Varying a helical minibinder against a histidine kinase

The site on this histidine kinase from a Chitinophagaceae bacterium poses a problem of mixed chemistry. Along one short helix, alanine, valine and leucine sit among glutamates and arginines, and the neighbouring loops add more charge and exposed backbone. A binder, here a 67-residue minibinder, meets greasy and polar groups within a few turns of each other.

Target sequence: MPTIKDLLRSKNRKLITVSSSSSIFDALKIMAEANIGCLIVLDGDHYVGMFTERDYARKIVLEGRSSDSTTVNEIMVSDIPMLNSDDTIEVCSKIMTEKTLRYLPVFENSQLVNLISQSDIIKYTIDTQKSLIAHLQDYMNLK

Starting binder sequence: SSPETRRLVREMRAFMRRFGVDEEDAREYIRRLERAVERARDPGDRALLRSLIGDLREKIRRLRAAR

Modelled complex:
């Protein structure tokens, strides 16, 4: 059973973080520059939650709030299921589907070590299927 | 139209271009925007909000056609 650890071996993206006291405006600048839809939220060095593009749309834009005067800690999500790197990709996909989540934090020894996205899982699955198909085609061709 | 409504529509359109939107989210956004139309007193505001609702409905139609 492929694990989150197996998937993360092929992922070379650093965690992008923001302070819980930062404005939403500053968080959006970080998202835009890094071309990502989820920021890890820290209070000091401690993980306290996540801020996503969905949070921005639902809690700021559609509520008519100002990004300048609202802080990340006011709208971030902190009650997200935590994954271990030894969990299977299947378990991760189930949680994302059941809880309608696109991102999950990954922990080892009570420390945040990575972030996995729905896009990461899709890419890994596609790449794995392509590799399997190519292997089977080479085997069957007997040249 | 009010500056607040112009900003909401501009930011929501920019959001949709940047991050996309799936059908479930689009339906939720439409519900919230329909309530905003009901509360709006300015005809220009109502027109802007309805145009954004139209964009979201078109997105849903395209997502369904892709299935």
């Amino acid at each position: 059973m492929p694990t989150i650890k197996d998937l993360l071996r092929s992922k070379n993206r650093k965690l992008i973080t923001v302070s819980s006291s930062s404005s939403i405006f500053d968080a959006l600048k970080i998202m835009a520059e890094a071309n990502i839809g989820c920021l890890i939220v820290l209070d000091g060095d401690h993980y306290v939650g996540m801020f996503t593009e969905r949070d921005y749309a639902r809690k700021i834009v559609l509520e008519g709030r100002s990004s300048d005067s609202t802080t990340v800690n006011e709208i971030m999500v902190s009650d997200i299921p935590m994954l271990n790197s030894d969990d299977t990709i299947e378990v991760c996909s189930k949680i994302m589907t059941e809880k309608t989540l696109r991102y999950l934090p990954v922990f080892e020894n009570s420390q945040l070590v990575n972030l996995i996205s729905q896009s990461d899982i899709i890419k890994y699955t596609i790449d794995t299927q392509k590799s399997l198909i190519a292997h089977l085609q080479d085997y069957m061709n007997l040249k | 139209s009010s500056p607040e409504t112009r900003r909401l529509v501009r930011e929501m359109r920019a959001f949709m271009r940047r991050f996309g939107v799936d059908e479930e989210d689009a339906r939720e956004y439409i519900r919230r925007l329909e309530r905003a139309v009901e509360r709006a007193r300015d005809p220009g505001d109502r027109a802007l909000l309805r145009s954004l609702i139209g964009d979201l409905r078109e997105k849903i139609r395209r997502l369904r056609a892709a299935r």

All structures and outcomes here are computed rather than measured, and experiments could tell a different story.

At the start, the binder's first helix lays L8, E11 and M12 against target V61, and F15 against target E53, Y56 and A57. Binder M12 also touches target L62, as do Y29, R32 and L33 from the second helix. Near the connecting loop, binder D22 and D25 form salt bridges with target arginines. Each variant alters the working design, meaning the best binder so far, and is ranked against it.

1. E4R ranks lower and is set aside. Binder E4, early in the first helix, has no stable contact with the target, and with arginine there the complex cannot be modelled reliably. No lost interaction of the glutamate accounts for the drop.

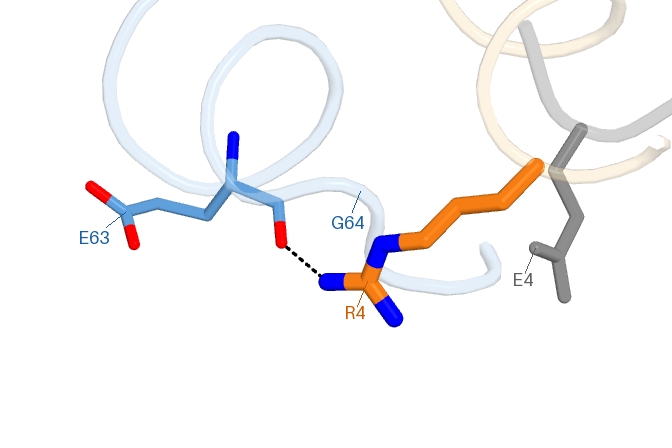
E4R near target E63 and G64, with the old side chain in gray, the new one in orange and target residues in blue. Dashes in these pictures mark polar contacts in a single prediction; the description keeps to bonds found in a majority of the models.

2. A36Q ranks higher and becomes the working design. The alanine, on the binder's second helix, makes no lasting contact, whereas the longer glutamine hydrogen bonds to the backbone of target L62. The gain probably comes from adding a polar anchor to a residue that the binder already holds through its side chain.

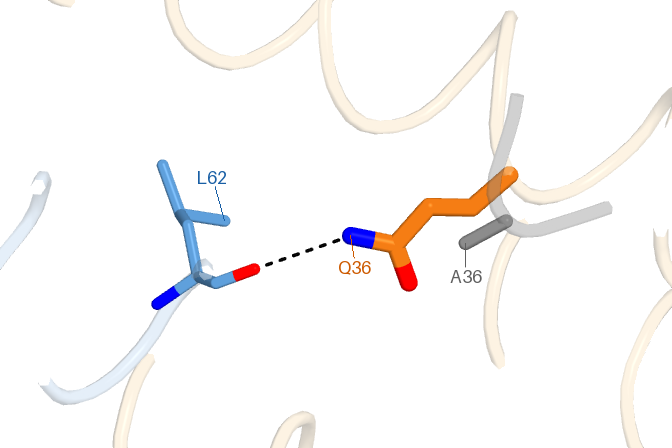
A36Q beside target L62.

3. E11Y/E28R ranks far lower, and neither change is kept. Beforehand, binder E11 rests on target V61, and binder E28 on the second helix just reaches target R58. The variant has no dependable placement. A bulky ring beside the valine could be responsible, as could a positive charge facing the arginine, and this pair cannot separate them.

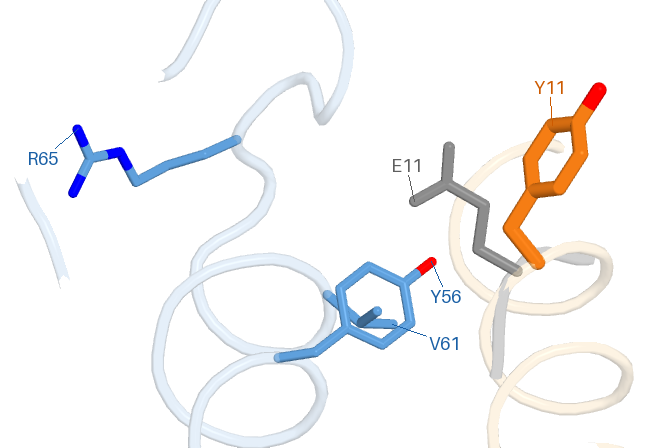
E11Y overlaid on the earlier design's pose, with target Y56, V61 and R65.

4. With E11Q/R18M the design ranks higher, and both changes carry forward. These first-helix positions keep their partners, 11 against target V61 and 18 against target A32. Each trades a charged side chain for a neutral one beside a nonpolar residue, which may reduce the cost of shedding water, but neither can be credited alone.

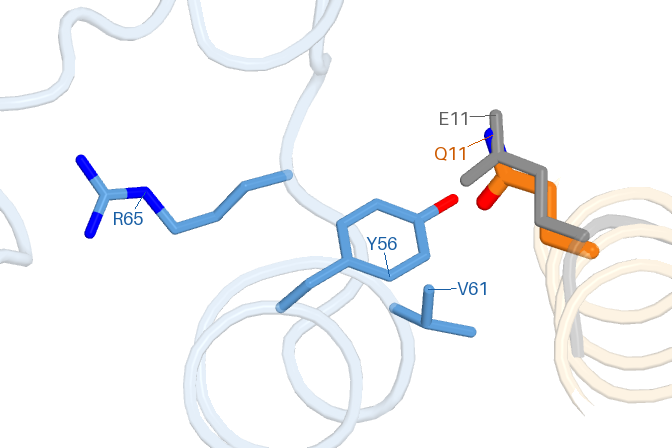
E11Q with target Y56, V61 and R65.

5. F15Y ranks higher and joins the working design. The ring still lies against target E53, Y56 and A57, and its new hydroxyl hydrogen bonds to that glutamate. Elsewhere, binder R7 loses its bond to the backbone of target G64. Tyrosine may suit this partly polar spot better than phenylalanine does, although that need not make the hydrogen bond a requirement.

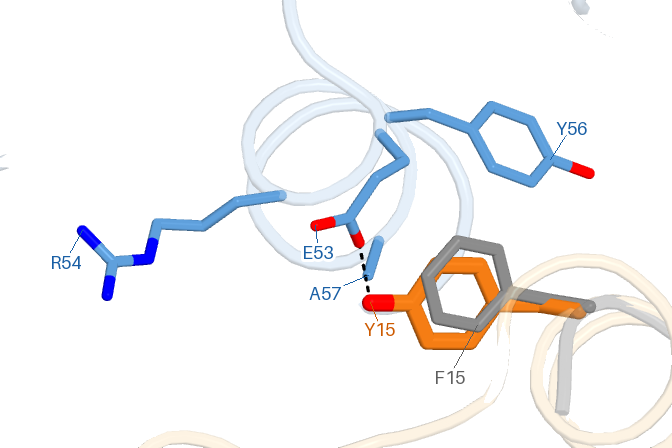
F15Y among target E53, R54, Y56 and A57.

6. L8D ranks far lower, so the leucine stays. Binder L8 only grazes target V61 and L62, and the aspartate makes similarly light contact with target V61, G64 and R65. Such modest contacts hardly explain so large a fall. A plausible cost is placing a carboxylate at the rim of a hydrophobic patch with no salt bridge to compensate.

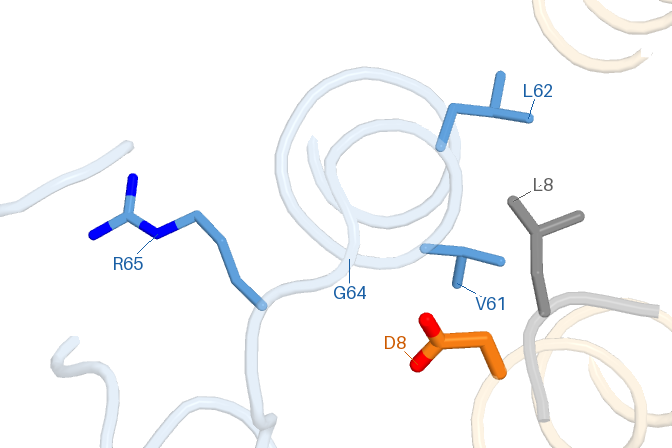
L8D with target V61, L62, G64 and R65.

7. The pair E4R/Y29D ranks far lower and is dropped. Binder R4 gains a hydrogen bond to the backbone of target E63. Binder Y29 had covered target A57, R58 and L62; the aspartate still meets the leucine and forms a salt bridge with the arginine, but leaves the alanine. Binder R32 also loses its bond to the backbone of target R58. The new polar contacts probably cannot repay the loss of the ring, though the two changes are confounded.

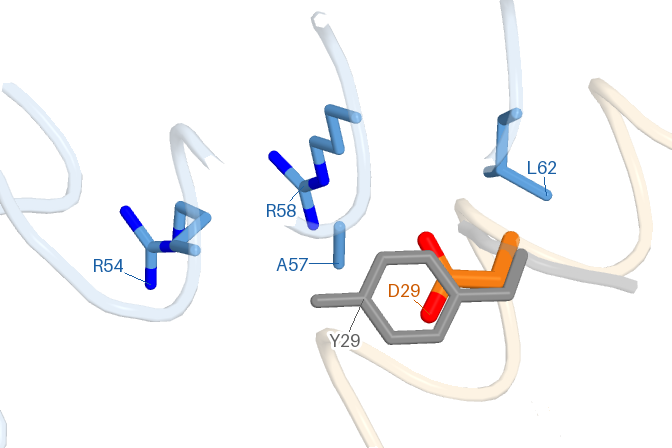
Y29D facing target R54, A57, R58 and L62.

8. D25N leaves the ranking about where it was, and the working design keeps aspartate. Binder D25, on the second helix, forms salt bridges with target R54, R58 and R102. Asparagine instead hydrogen bonds to target R54 and R102 and leans on the former, while binder E28 picks up a salt bridge to target R58. This polar network seems able to rearrange around a missing charge.

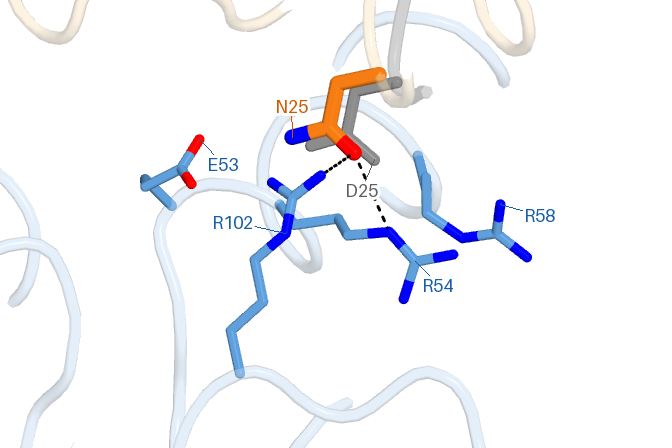
D25N among target E53, R54, R58 and R102.

9. M12Q/Y29W ranks far lower and is discarded. In the working design, binder M12 sits on target V61 and L62, and binder Y29 on target A57, R58 and L62. The variant yields no trustworthy complex in which to read new contacts. Added polarity at 12, added bulk at 29, or both may disrupt the fit around the target leucine.

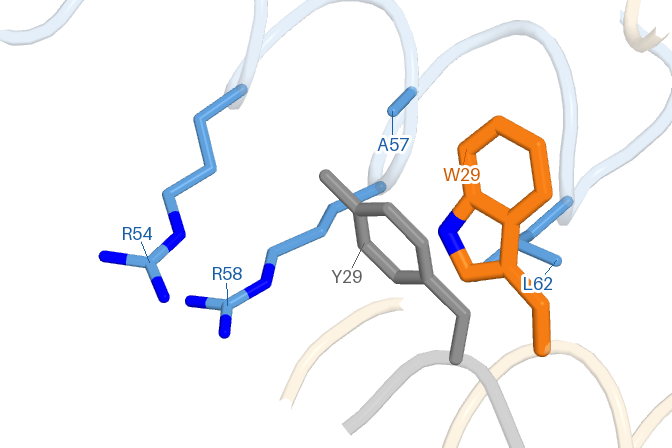
Y29W with target R54, A57, R58 and L62.

10. F19I ranks lower, so phenylalanine remains in the binder's loop. Its ring contacts target M31 and E53; isoleucine keeps these and adds target A32. Farther off, binder R7 engages the target loop from G64 to S66, while binder R32 loses its backbone bond to target R58. The contacts give no clear explanation, though a branched side chain may fill this space less well than a flat ring.

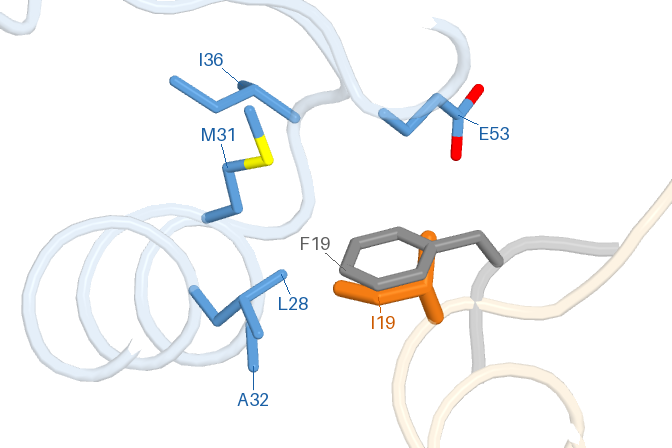
F19I amid target L28, M31, A32, I36 and E53.

11. With Y15F/Y29Q the design ranks far lower, and both tyrosines are retained. The first change removes the hydroxyl that bonds to target E53, and the second removes the ring lying over target A57, R58 and L62. No convincing arrangement is predicted. Since earlier designs dock with F15, suspicion falls mainly on Y29Q, although it is not tested alone.

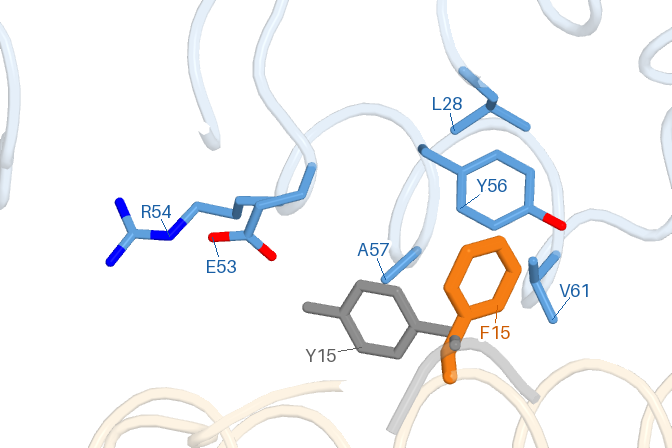
Y15F overlaid on the earlier design's pose, with target L28, E53, R54, Y56, A57 and V61.

12. Q11L ranks about level with the working design, which stays as it is. Leucine lies against target V61 just as glutamine does. Apparently a neutral side chain of this size serves with or without an amide, and extra hydrophobicity brings no evident benefit.

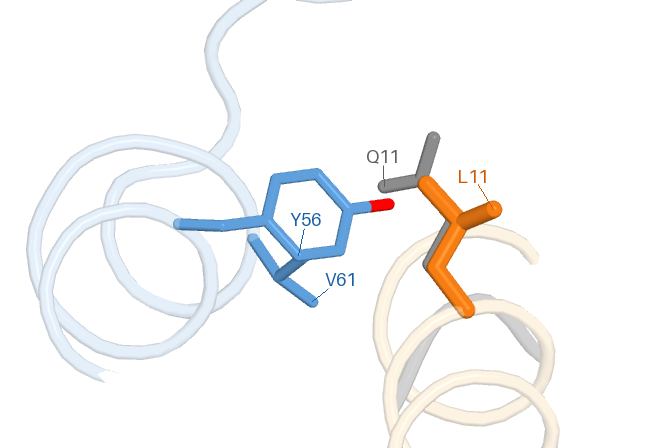
Q11L beside target Y56 and V61.

13. Q11Y/M12D ranks far lower and goes no further. Both original binder residues touch target V61, with M12 also reaching target L62, and the variant cannot be positioned with any certainty. Burying an aspartate against those nonpolar side chains should be costly, but the ring at 11 may share the blame.

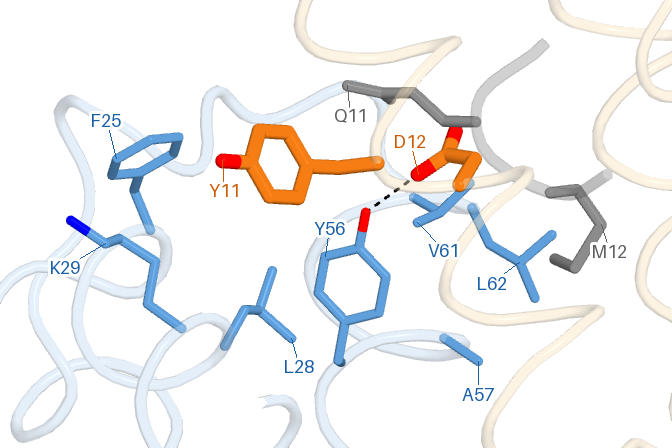
M12D and Q11Y with target F25, L28, K29, Y56, A57, V61 and L62.

14. Y15L makes little difference to the ranking, and tyrosine is kept. Leucine preserves the contacts with target Y56 and A57 but gives up both the packing and the hydrogen bond with target E53. Neither ring nor hydroxyl therefore looks essential, and a smaller aliphatic residue may be an equally good way to occupy this spot.

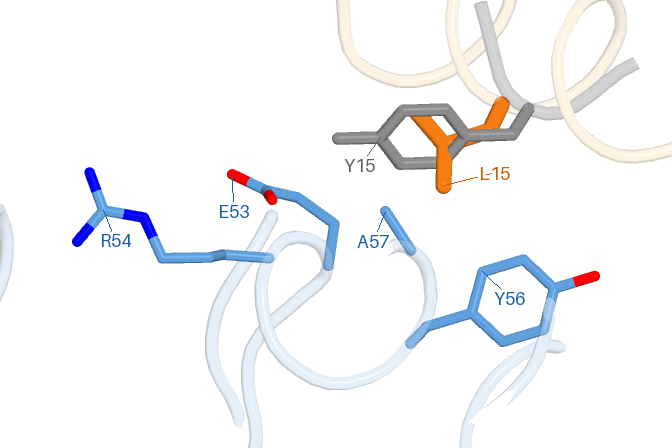
Y15L among target E53, R54, Y56 and A57.

15. E24R ranks about the same and is not adopted. Binder E24, near the start of the second helix, skims target R54 and T100. Arginine settles against the threonine and hydrogen bonds to it, and binder E28 gains a salt bridge to target R58. These additions bring no net advantage, perhaps because water competes well for such polar groups.

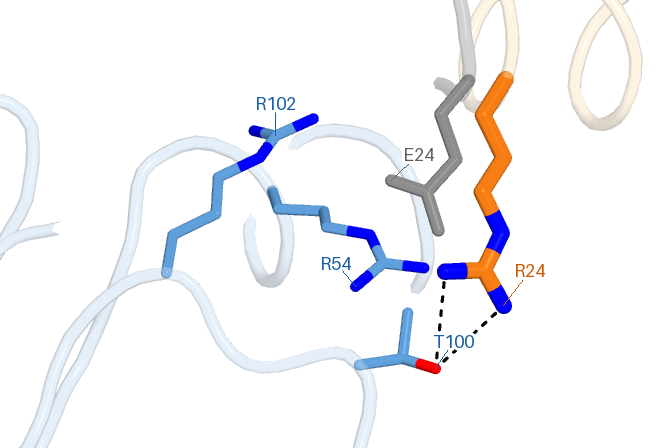
E24R near target R54, T100 and R102.

16. Q11F ranks far lower, leaving glutamine in place. Where binder Q11 fits against target V61, phenylalanine leaves the whole docking uncertain. Because leucine is tolerated here, the ring's size or shape is a likelier cause than its hydrophobicity. That reading also fits both paired variants that put tyrosine at 11.

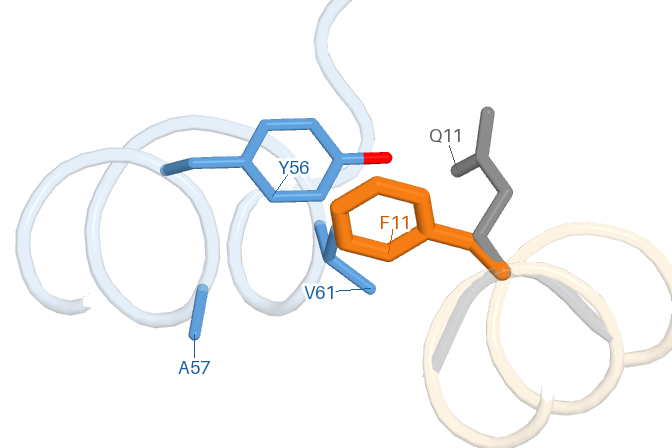
Q11F overlaid on the earlier design's pose, with target Y56, A57 and V61.

17. G44D ranks neither appreciably higher nor lower, and glycine stays. The position lies on the binder's third helix, and neither residue makes a persistent contact with the target, consistent with a site outside the interface.

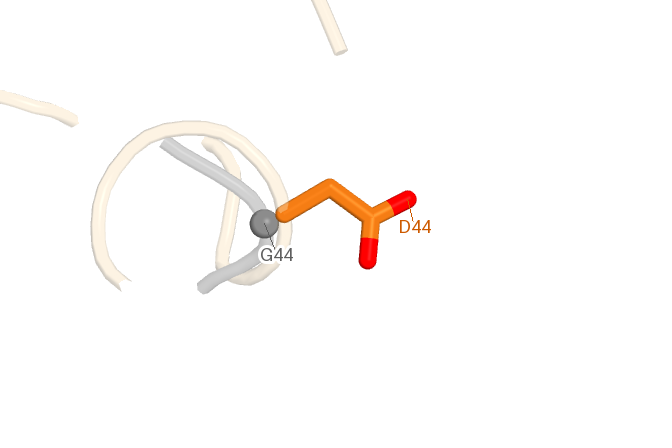
G44D, with no target residue near enough to draw.

18. E4R/D22P ranks higher and becomes the working design. Unlike the glutamate it replaces, binder R4 engages the target, bonding to the backbone of E63 and resting on G64. Binder R7 also bonds to the backbone of target G64 and lies along target R65 and S66. In the binder's loop, proline reduces the salt bridge with target R102 to a glancing contact. Binder D25 loses its bridges to target R54 and R58, and binder R32 its backbone bond to the latter. Proline may stiffen the loop and favor a slightly different seating. E4R alone ranked lower in an earlier background, and D22P is never isolated, so the credit belongs to the pair.

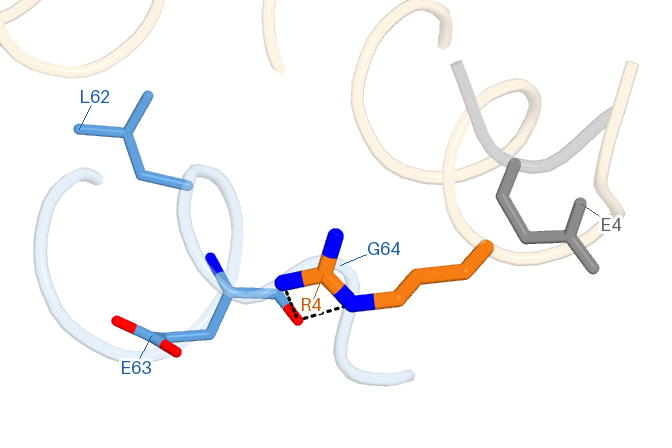
E4R beside target L62, E63 and G64.

19. P22H ranks about the same, so proline is retained. Histidine makes fuller contact with target R102, which proline only brushes, without a clear benefit. The tie suggests that proline's rigidity is not specifically needed here.

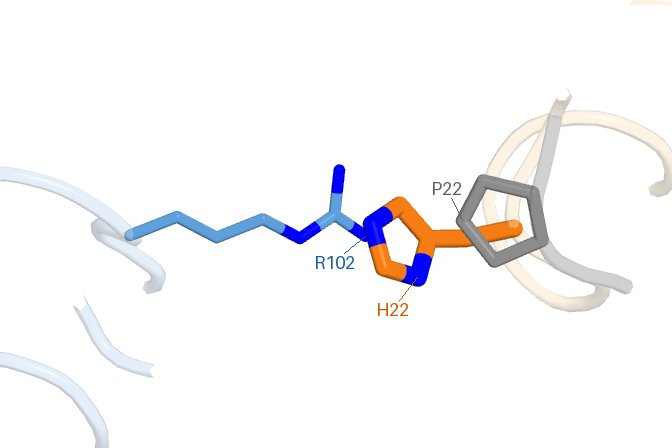
P22H next to target R102.

The best design overall is variant 18, which carries E4R/E11Q/F15Y/R18M/D22P/A36Q. It ranks far higher than the start, and its interface is predicted with confidence.

Final binder sequence: SSPRTRRLVRQMRAYMRMFGVPEEDAREYIRRLERQVERARDPGDRALLRSLIGDLREKIRRLRAAR

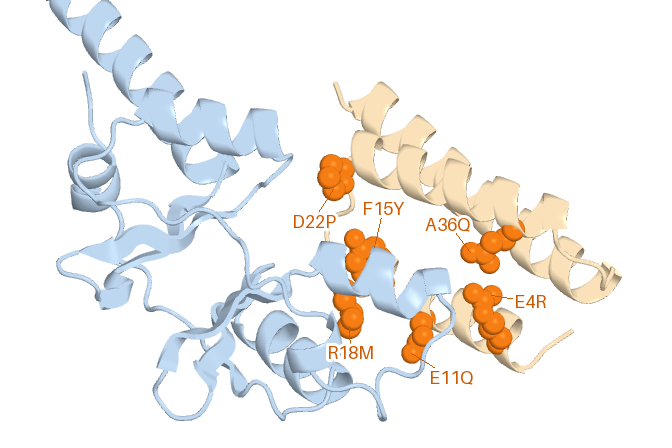
The final complex, with the target in pale blue, the binder in pale orange and side chains that differ from the start as orange spheres.

The predictions favor a binder that covers target A57, V61 and L62 with well-fitted, largely nonpolar side chains. Binder L8, M12, Y29 and L33 provide that cover, helped by R32, although the evidence for M12 and Y29 comes from paired changes, and R32 and L33 are never varied. Binder position 11 suits a medium-sized neutral residue such as glutamine or leucine, 15 accepts tyrosine or leucine, and 19 prefers phenylalanine to isoleucine.

Around this core, the models favor hydrogen bonds to the target backbone from L62 to S67. Glutamine at binder position 36 is the cleanest case, while R4, R7 and Q11 supply such bonds in the final complex, with the value of R4 apparently depending on context. Binder positions 22, 24 and 25, facing the target's arginines, are more forgiving and show no strict individual need for an acid. The things to avoid, by these predictions, are an aromatic ring at 11, a carboxylate at 8 and, less certainly, a polar residue at 12 or the loss of tyrosine at 29, even in exchange for a salt bridge.